Student: The target is a TNase-like domain-containing protein from Cyanophyceae, possibly just one domain of it.

Its sequence is: MCGIDAPELDQPLGYESRDFARSLVAAAGNNIILMPIEKDRYGRTVAEVFVVLKDGQEQSLQEELLKSGLAYVYQRYISGCFNAESMKEAEAIAVSKRIGVWSGNHEKPWDYRKRKR

The starting design, a 68-residue minibinder, is: QVTFEPSELERALRVLKKLIRRRPSYRRPVIEIFGDGRTLEILPLPDGRVRVTMSRAGHEPVVFEEPL

Modelled complex:
């Protein structure tokens, strides 16, 4: 997903972040809408991801994860995302409410991966 | 044969319309991926229409163009 980074599965909130994302996709009938941005250096598609709820309202998966404190803005890559400002605003909501990864002391996933090498 | 409900196209178009409203020069496709293996791609065209491609493995794609 473009511009965000979620806890690794073996970090605190890793399973919660995965399960939250899965629940949003399930609520949308297991259908997703992608806005492709680019390919990464491994050939994988970098995209912004949306779901559509039963009332027809579109939701950004990245923004919902960020707003719930279940992902971080990844500053290195956020500027390439079409909805970068909305994502930063969503993260700021979670920061101000001190929820998820902003409640207590949490290691950033990029620092975690670097340390585990 | 590849089939889809009109609402499946309409929701992807709504996402594309929002992106274009925010940035009128937006020209990237919007792709809907279905849990049953279908894909629907909506590509904005320079003339203000969209190209819609419906795909599923093992089937001929269905392609058509319409006004946005």

Where does it sit on the target?

Tutor: The binder's first strand pairs with the target strand around Ile32 and Leu34. Its first helix and the following loop cover target Ile33, Met35, Phe50, Glu58 and Phe82. All structures and effects here are computed predictions, not measurements, and real binding may differ. Each candidate is built on the best design so far, called the template, and mutations always refer to the binder.

Student: Is the predicted effect of p.Arg23Lys on affinity positive, negative, or null?

Tutor: Null. In this binder loop, lysine rests against target Phe82 just as arginine does, plausibly because both have a long aliphatic stem. The template changes only when a candidate improves on it.

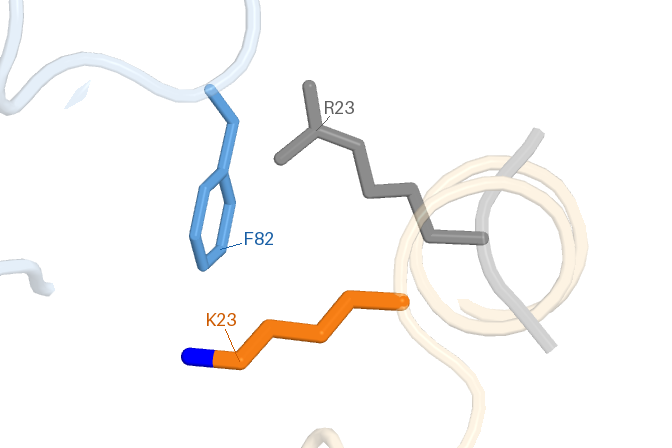
The p.Arg23Lys mutation beside target Phe82, with the old side chain gray, the new one orange and the target blue. Here and below, any dashes link polar atoms that lie close in one sampled model; only those that persist from model to model count as bonds in the text.

Student: Is p.Ser25Lys expected to bind more tightly or more loosely than the template?

Tutor: Neither; predicted affinity matches. Both serine and lysine lack a lasting target contact at this loop position.

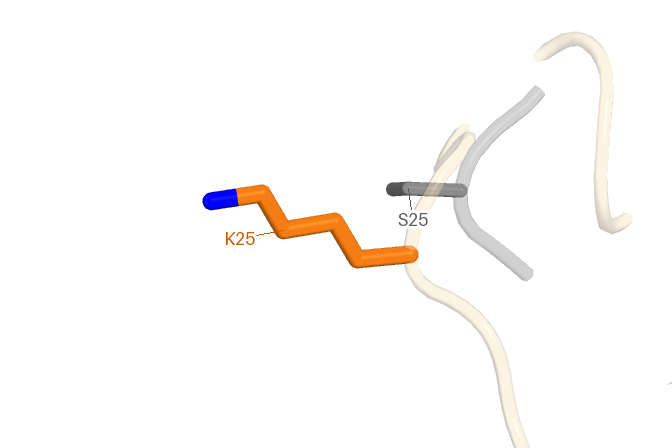
The p.Ser25Lys mutation, with no target residue near enough to draw.

Student: How does predicted affinity change with p.Ile31Val?

Tutor: It holds steady. Valine is smaller but also suits a strand, and it keeps the backbone hydrogen bond with target Leu34 and the packing against target Pro36.

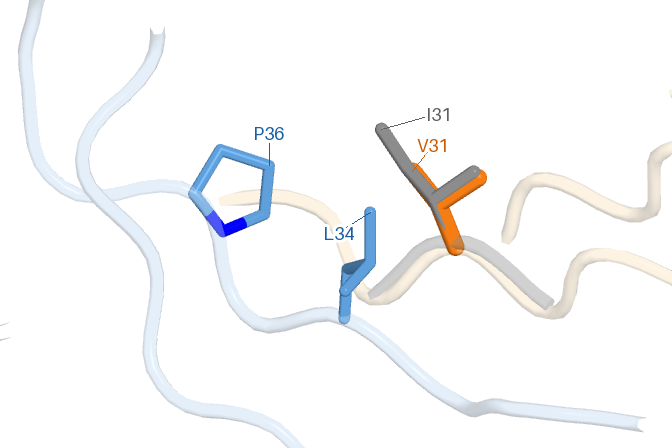
The p.Ile31Val mutation with target Leu34 and Pro36.

Student: Is the modelled effect of p.Lys18Ala positive, negative, or null?

Tutor: Null. The helix loses this salt bridge to target Glu58, while binder Arg23 gains a hydrogen bond to the backbone of target Cys81. The bridge may be dispensable, or its loss offset.

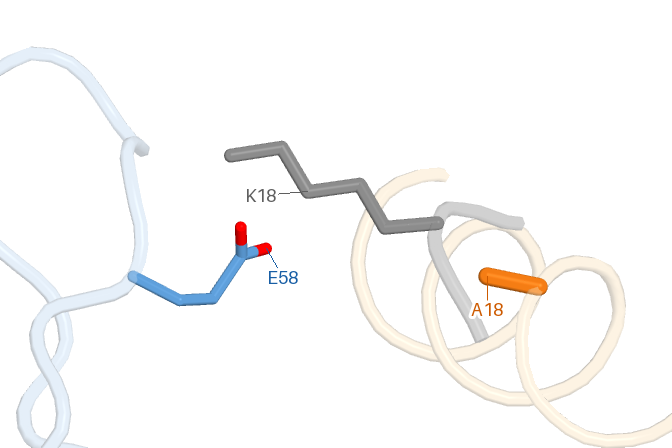
The p.Lys18Ala mutation with target Glu58.

Student: Does p.Arg23Asn give tighter or looser predicted binding?

Tutor: Neither. The shorter, neutral asparagine still meets target Phe82, suggesting that this template needs no positive charge there.

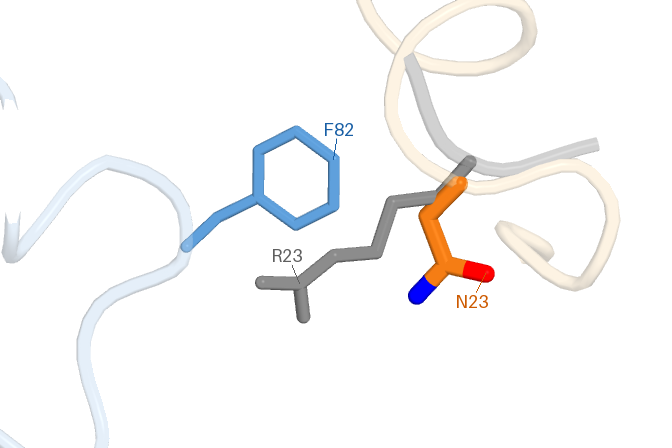
The p.Arg23Asn mutation with target Phe82.

Student: What happens to predicted affinity with p.Arg23Gln?

Tutor: It stays level. Glutamine gives up arginine's steady contact with target Phe82, so that contact appears to contribute little here.

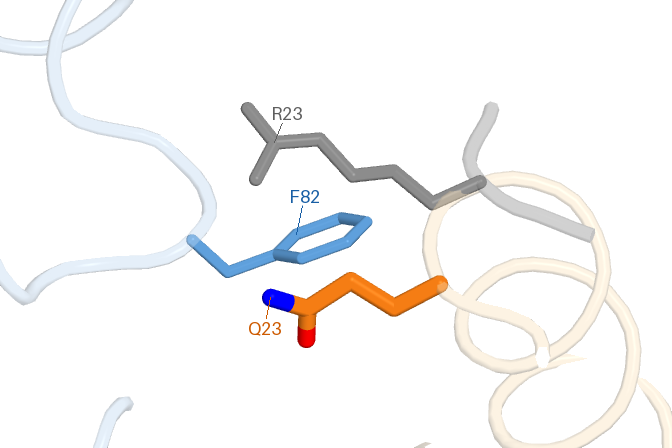
The p.Arg23Gln mutation with target Phe82.

Student: Is the computed effect of p.Lys18Arg positive, negative, or null?

Tutor: Null. Arginine preserves the positive charge and the salt bridge to target Glu58. Binder Tyr26 trades packing against target Met35 for a hydrogen bond to the backbone of target Pro36, with no net benefit.

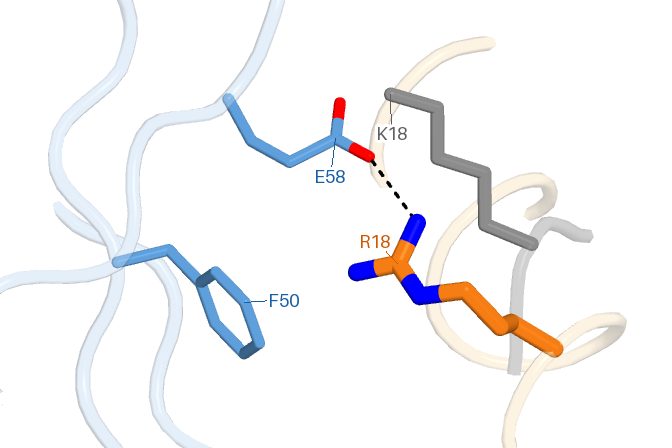
The p.Lys18Arg mutation with target Phe50 and Glu58.

Student: Is p.Arg22Ser predicted to be a tighter or a looser binder?

Tutor: Neither. From the helix, arginine lies against target Phe82 and hydrogen-bonds to target Asn83, whereas serine only grazes the ring. New hydrogen bonds from binder Arg23 and Tyr26 to the target backbone may compensate.

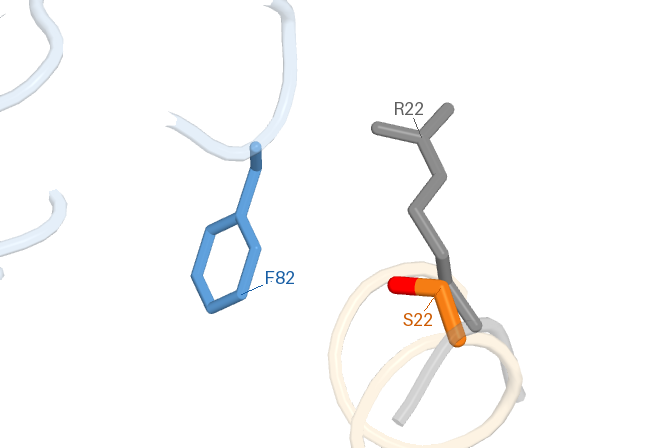
The p.Arg22Ser mutation with target Phe82, the old binder overlaid on the new pose.

Student: Describe the change in predicted affinity from p.Lys18Arg/p.Arg28Leu/p.Glu32Gly.

Tutor: It holds steady. Binder Arg18 keeps the salt bridge. In the loop, Leu28 settles against target Pro36 and Ile37, which arginine only brushes, while Gly32 in the strand loses most of glutamate's contact with target Ile33. Gain and loss might cancel.

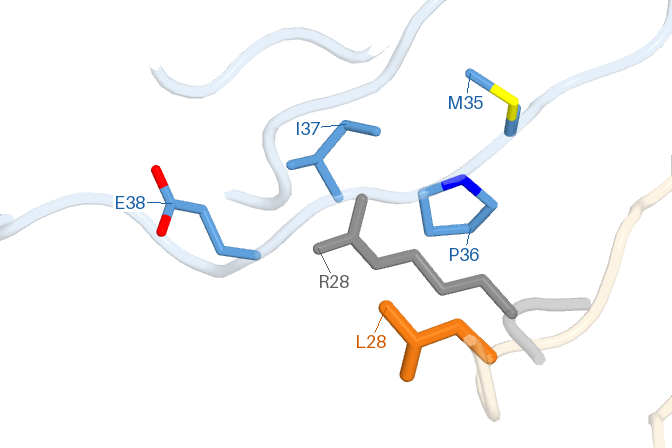
The p.Arg28Leu mutation with target Met35, Pro36, Ile37 and Glu38.

Student: Is the predicted effect of p.Tyr26Lys positive, negative, or null?

Tutor: Strongly positive, and this candidate becomes the template. The loop tyrosine lies against target Met35 and Phe82, yet lysine finds no steady partner. Along the helix, binder Leu16 now reaches target Ile33 and binder Leu19 reaches target Phe50, while binder Arg14 loses its polar links to target Gly56 and Glu58. Better hydrophobic seating may help, but the contacts do not clearly explain so large a gain.

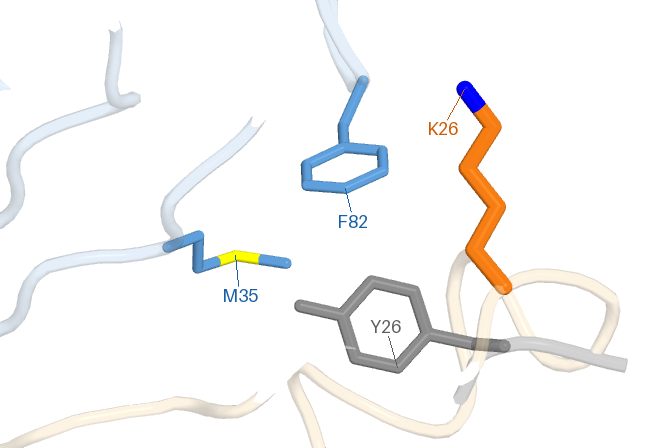
The p.Tyr26Lys mutation with target Met35 and Phe82.

Student: Relative to this template, is p.Arg23His/p.Arg28Asp/p.Phe34His modelled as tighter or looser?

Tutor: Much looser in the prediction. Binder His23 retains contact with target Phe82 and His34 meets target Leu34, but Asp28 loses the packing and hydrogen bond that arginine makes with target Ile37 in this template. The binder shifts, and its Ile31 loses the backbone bond with target Leu34. Disturbed strand pairing is a plausible cause, though no single mutation can be blamed.

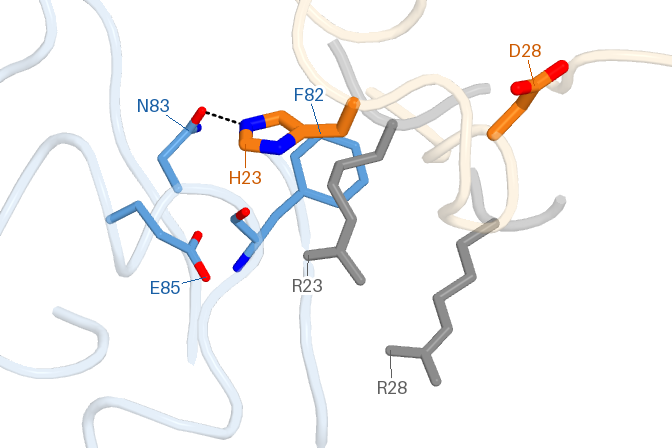
The p.Arg23His/p.Arg28Asp mutations with target Phe82, Asn83 and Glu85, the old binder overlaid on the new pose.

Student: How does predicted affinity respond to p.Gly35Tyr?

Tutor: It falls sharply. Glycine, just past the binder strand, hydrogen-bonds through its backbone to target Asn31. With tyrosine, the binder cannot be placed reliably. The ring may not fit, or the loop may need a backbone shape that favors glycine.

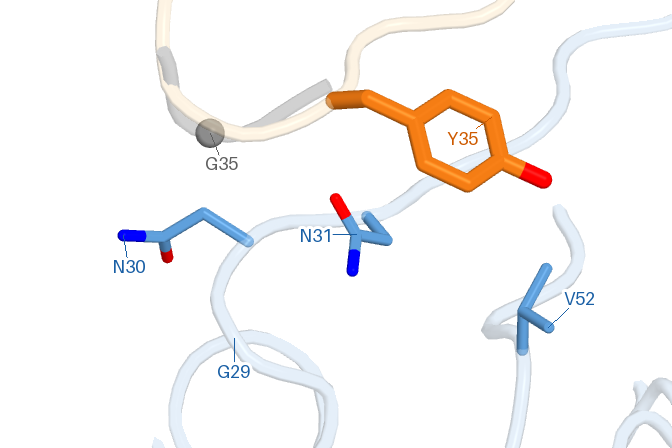
The p.Gly35Tyr mutation with target Gly29, Asn30, Asn31 and Val52.

Student: Is the expected effect of p.Val30Gln/p.Ile33Met/p.Phe34Ile positive, negative, or null?

Tutor: Strongly negative. In the template strand, Val30 touches target Met35, and Ile33 lies against target Ile32 and Leu34, while Phe34 hardly reaches the target. The candidate has no dependable bound arrangement. Replacing the branched hydrophobic residues at 30 and 33 could undermine the strand, but the three effects cannot be separated.

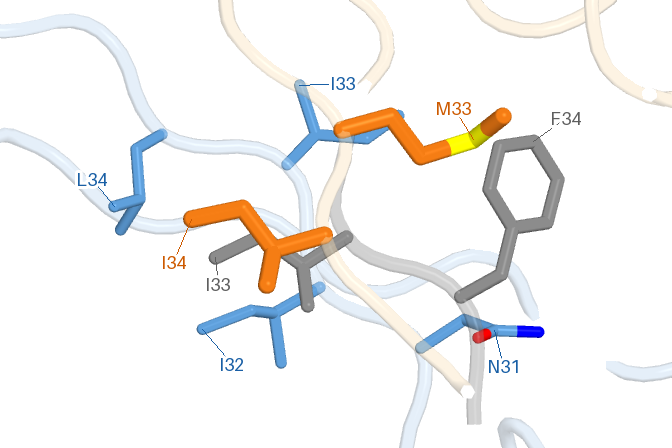
The p.Ile33Met/p.Phe34Ile mutations with target Asn31, Ile32, Ile33 and Leu34.

Student: Is predicted binding tighter or looser with p.Phe34Gln alone?

Tutor: Far looser, with no trustworthy placement. Phenylalanine only skims target Asn30 and Asn31, so its contacts do not explain this. It may support the binder's own fold.

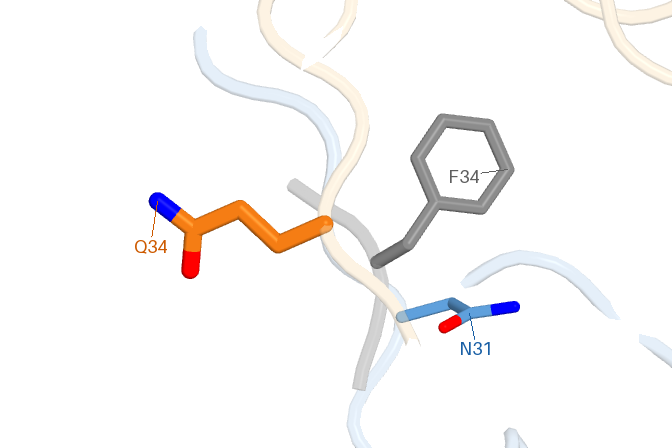
The p.Phe34Gln mutation with target Asn31, the variant overlaid on the earlier design's pose.

Student: Describe what p.Ile33Thr does to predicted affinity.

Tutor: It drops steeply. Threonine keeps the backbone bond with target Ile32 but loses isoleucine's packing against target Ile32 and Leu34. Strand pairing alone seems insufficient, and a smaller, polar side chain probably covers this hydrophobic patch poorly.

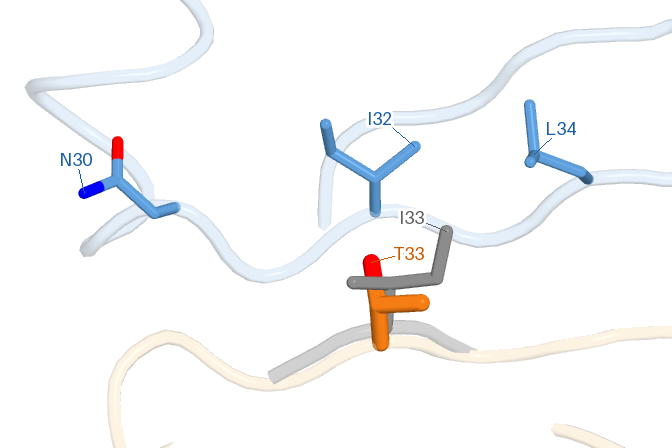
The p.Ile33Thr mutation with target Asn30, Ile32 and Leu34.

Student: Is the computed effect of p.Leu19Thr/p.Val30Phe/p.Ile33Val positive, negative, or null?

Tutor: Strongly negative, and no convincing complex emerges. The template's Leu19 reaches from the helix to target Ile33, Met35, Phe50 and Glu58. Threonine adds polarity there, binder Phe30 adds bulk where valine meets target Met35, and binder Val33 offers less to target Ile32 and Leu34. Any of these could spoil the fit.

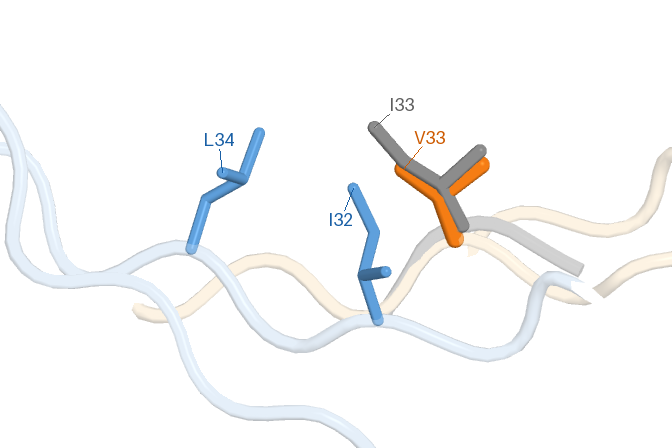
The p.Ile33Val mutation with target Ile32 and Leu34.

Student: Is p.Glu32Tyr expected to be tighter or looser than the template?

Tutor: Tighter, by prediction, and it becomes the template. Glutamate touches only target Ile33, whereas tyrosine spans target Asn31, Ile33 and Val52. An aromatic ring probably suits this largely nonpolar surface better than a carboxylate does.

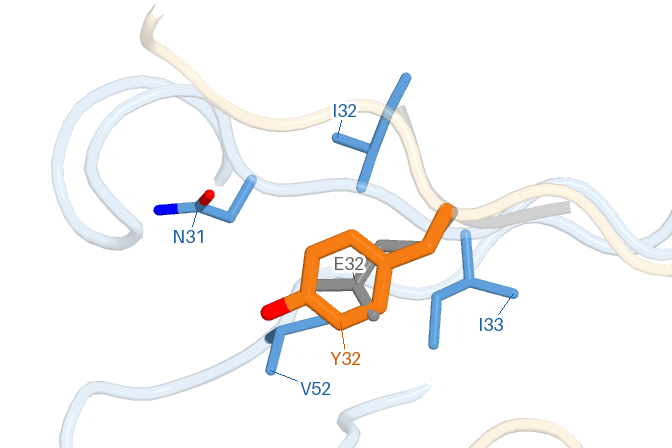
The p.Glu32Tyr mutation with target Asn31, Ile32, Ile33 and Val52.

Student: How does predicted affinity change with p.Arg22Tyr/p.Pro24Arg/p.Lys26Tyr?

Tutor: It rises, and all three mutations carry forward. Binder positions 22 and 24 let go of target Phe82, and 22 also loses target Asn83. Binder Lys26, which bridges to target Glu38 in this template, gives way to a tyrosine that lies against target Met35, Pro36 and Phe82 and hydrogen-bonds to the proline's backbone. Binder Arg23 gains a salt bridge with target Glu48. Since removing Tyr26 helps in the starting design, its value may depend on its surroundings, and the credit belongs to the set.

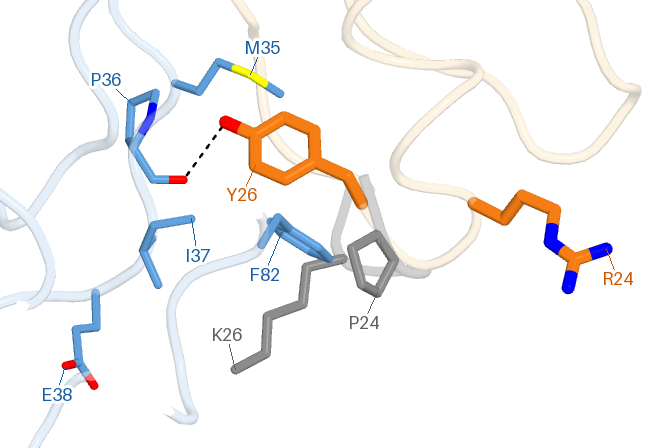
The p.Pro24Arg/p.Lys26Tyr mutations with target Met35, Pro36, Ile37, Glu38 and Phe82.

Student: Is the predicted effect of p.Ile31Phe positive, negative, or null?

Tutor: Null, so isoleucine stays. Phenylalanine keeps the backbone bond with target Leu34 and the contact with target Pro36. As with valine, side-chain size seems to matter little here.

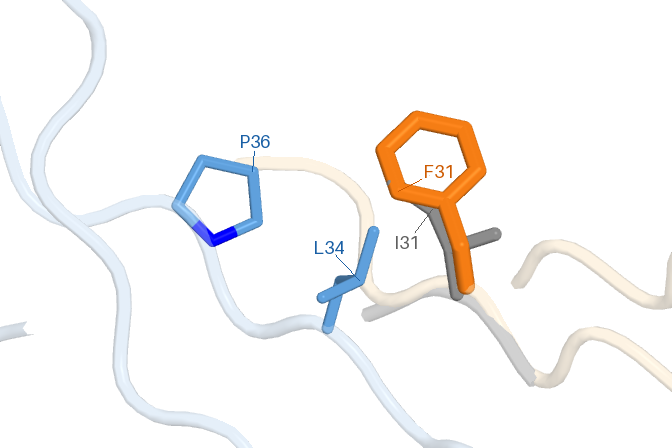
The p.Ile31Phe mutation with target Leu34 and Pro36.

Student: Which design is best overall?

Tutor: The one that differs from the start by p.Arg22Tyr/p.Pro24Arg/p.Glu32Tyr, with position 26 back to tyrosine. It is predicted to bind far better than the starting design, and its interface is modelled with confidence.

Its sequence is: QVTFEPSELERALRVLKKLIRYRRSYRRPVIYIFGDGRTLEILPLPDGRVRVTMSRAGHEPVVFEEPL

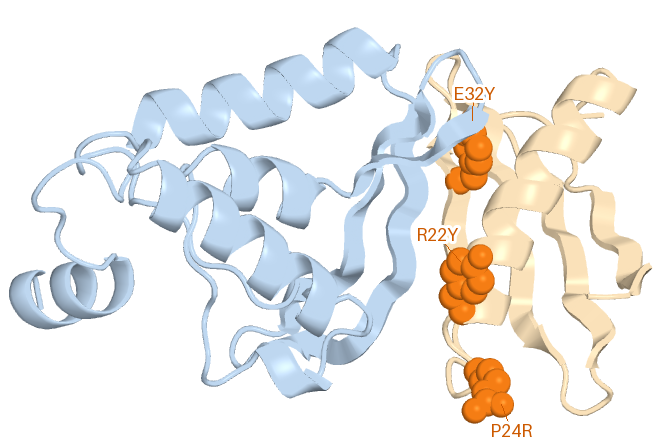
The whole final complex, with the target pale blue, the binder pale orange and side chains that differ from the start as orange spheres.

Student: What does this target want from a binder?

Tutor: The predictions favor a paired strand supported by hydrophobic packing. Binder positions 31, 33 and 35 make backbone hydrogen bonds with target Leu34, Ile32 and Asn30, respectively. Position 31 accepts several nonpolar side chains, while the preferred choices are isoleucine at 33, glycine at 35 and, perhaps for the fold, phenylalanine at 34. Tyrosine at binder position 32 extends the packing across target Ile33 and Val52.

Binder Val15, Leu16, Leu19 and Val30 cover the hydrophobic surface around target Ile33, Met35 and Phe50, although none is tested alone. In the loop, binder Arg23, Tyr26 and Arg28 combine packing with hydrogen bonds, and that region is best judged as a whole. Single mutations at binder positions 18, 22, 23 and 25 make little difference in the starting design, even when a salt bridge disappears.

The predictions argue against a small polar residue at binder position 33, a polar replacement at 34 and a bulky ring at 35. They favor keeping that stretch intact, including the residue that scarcely meets the target.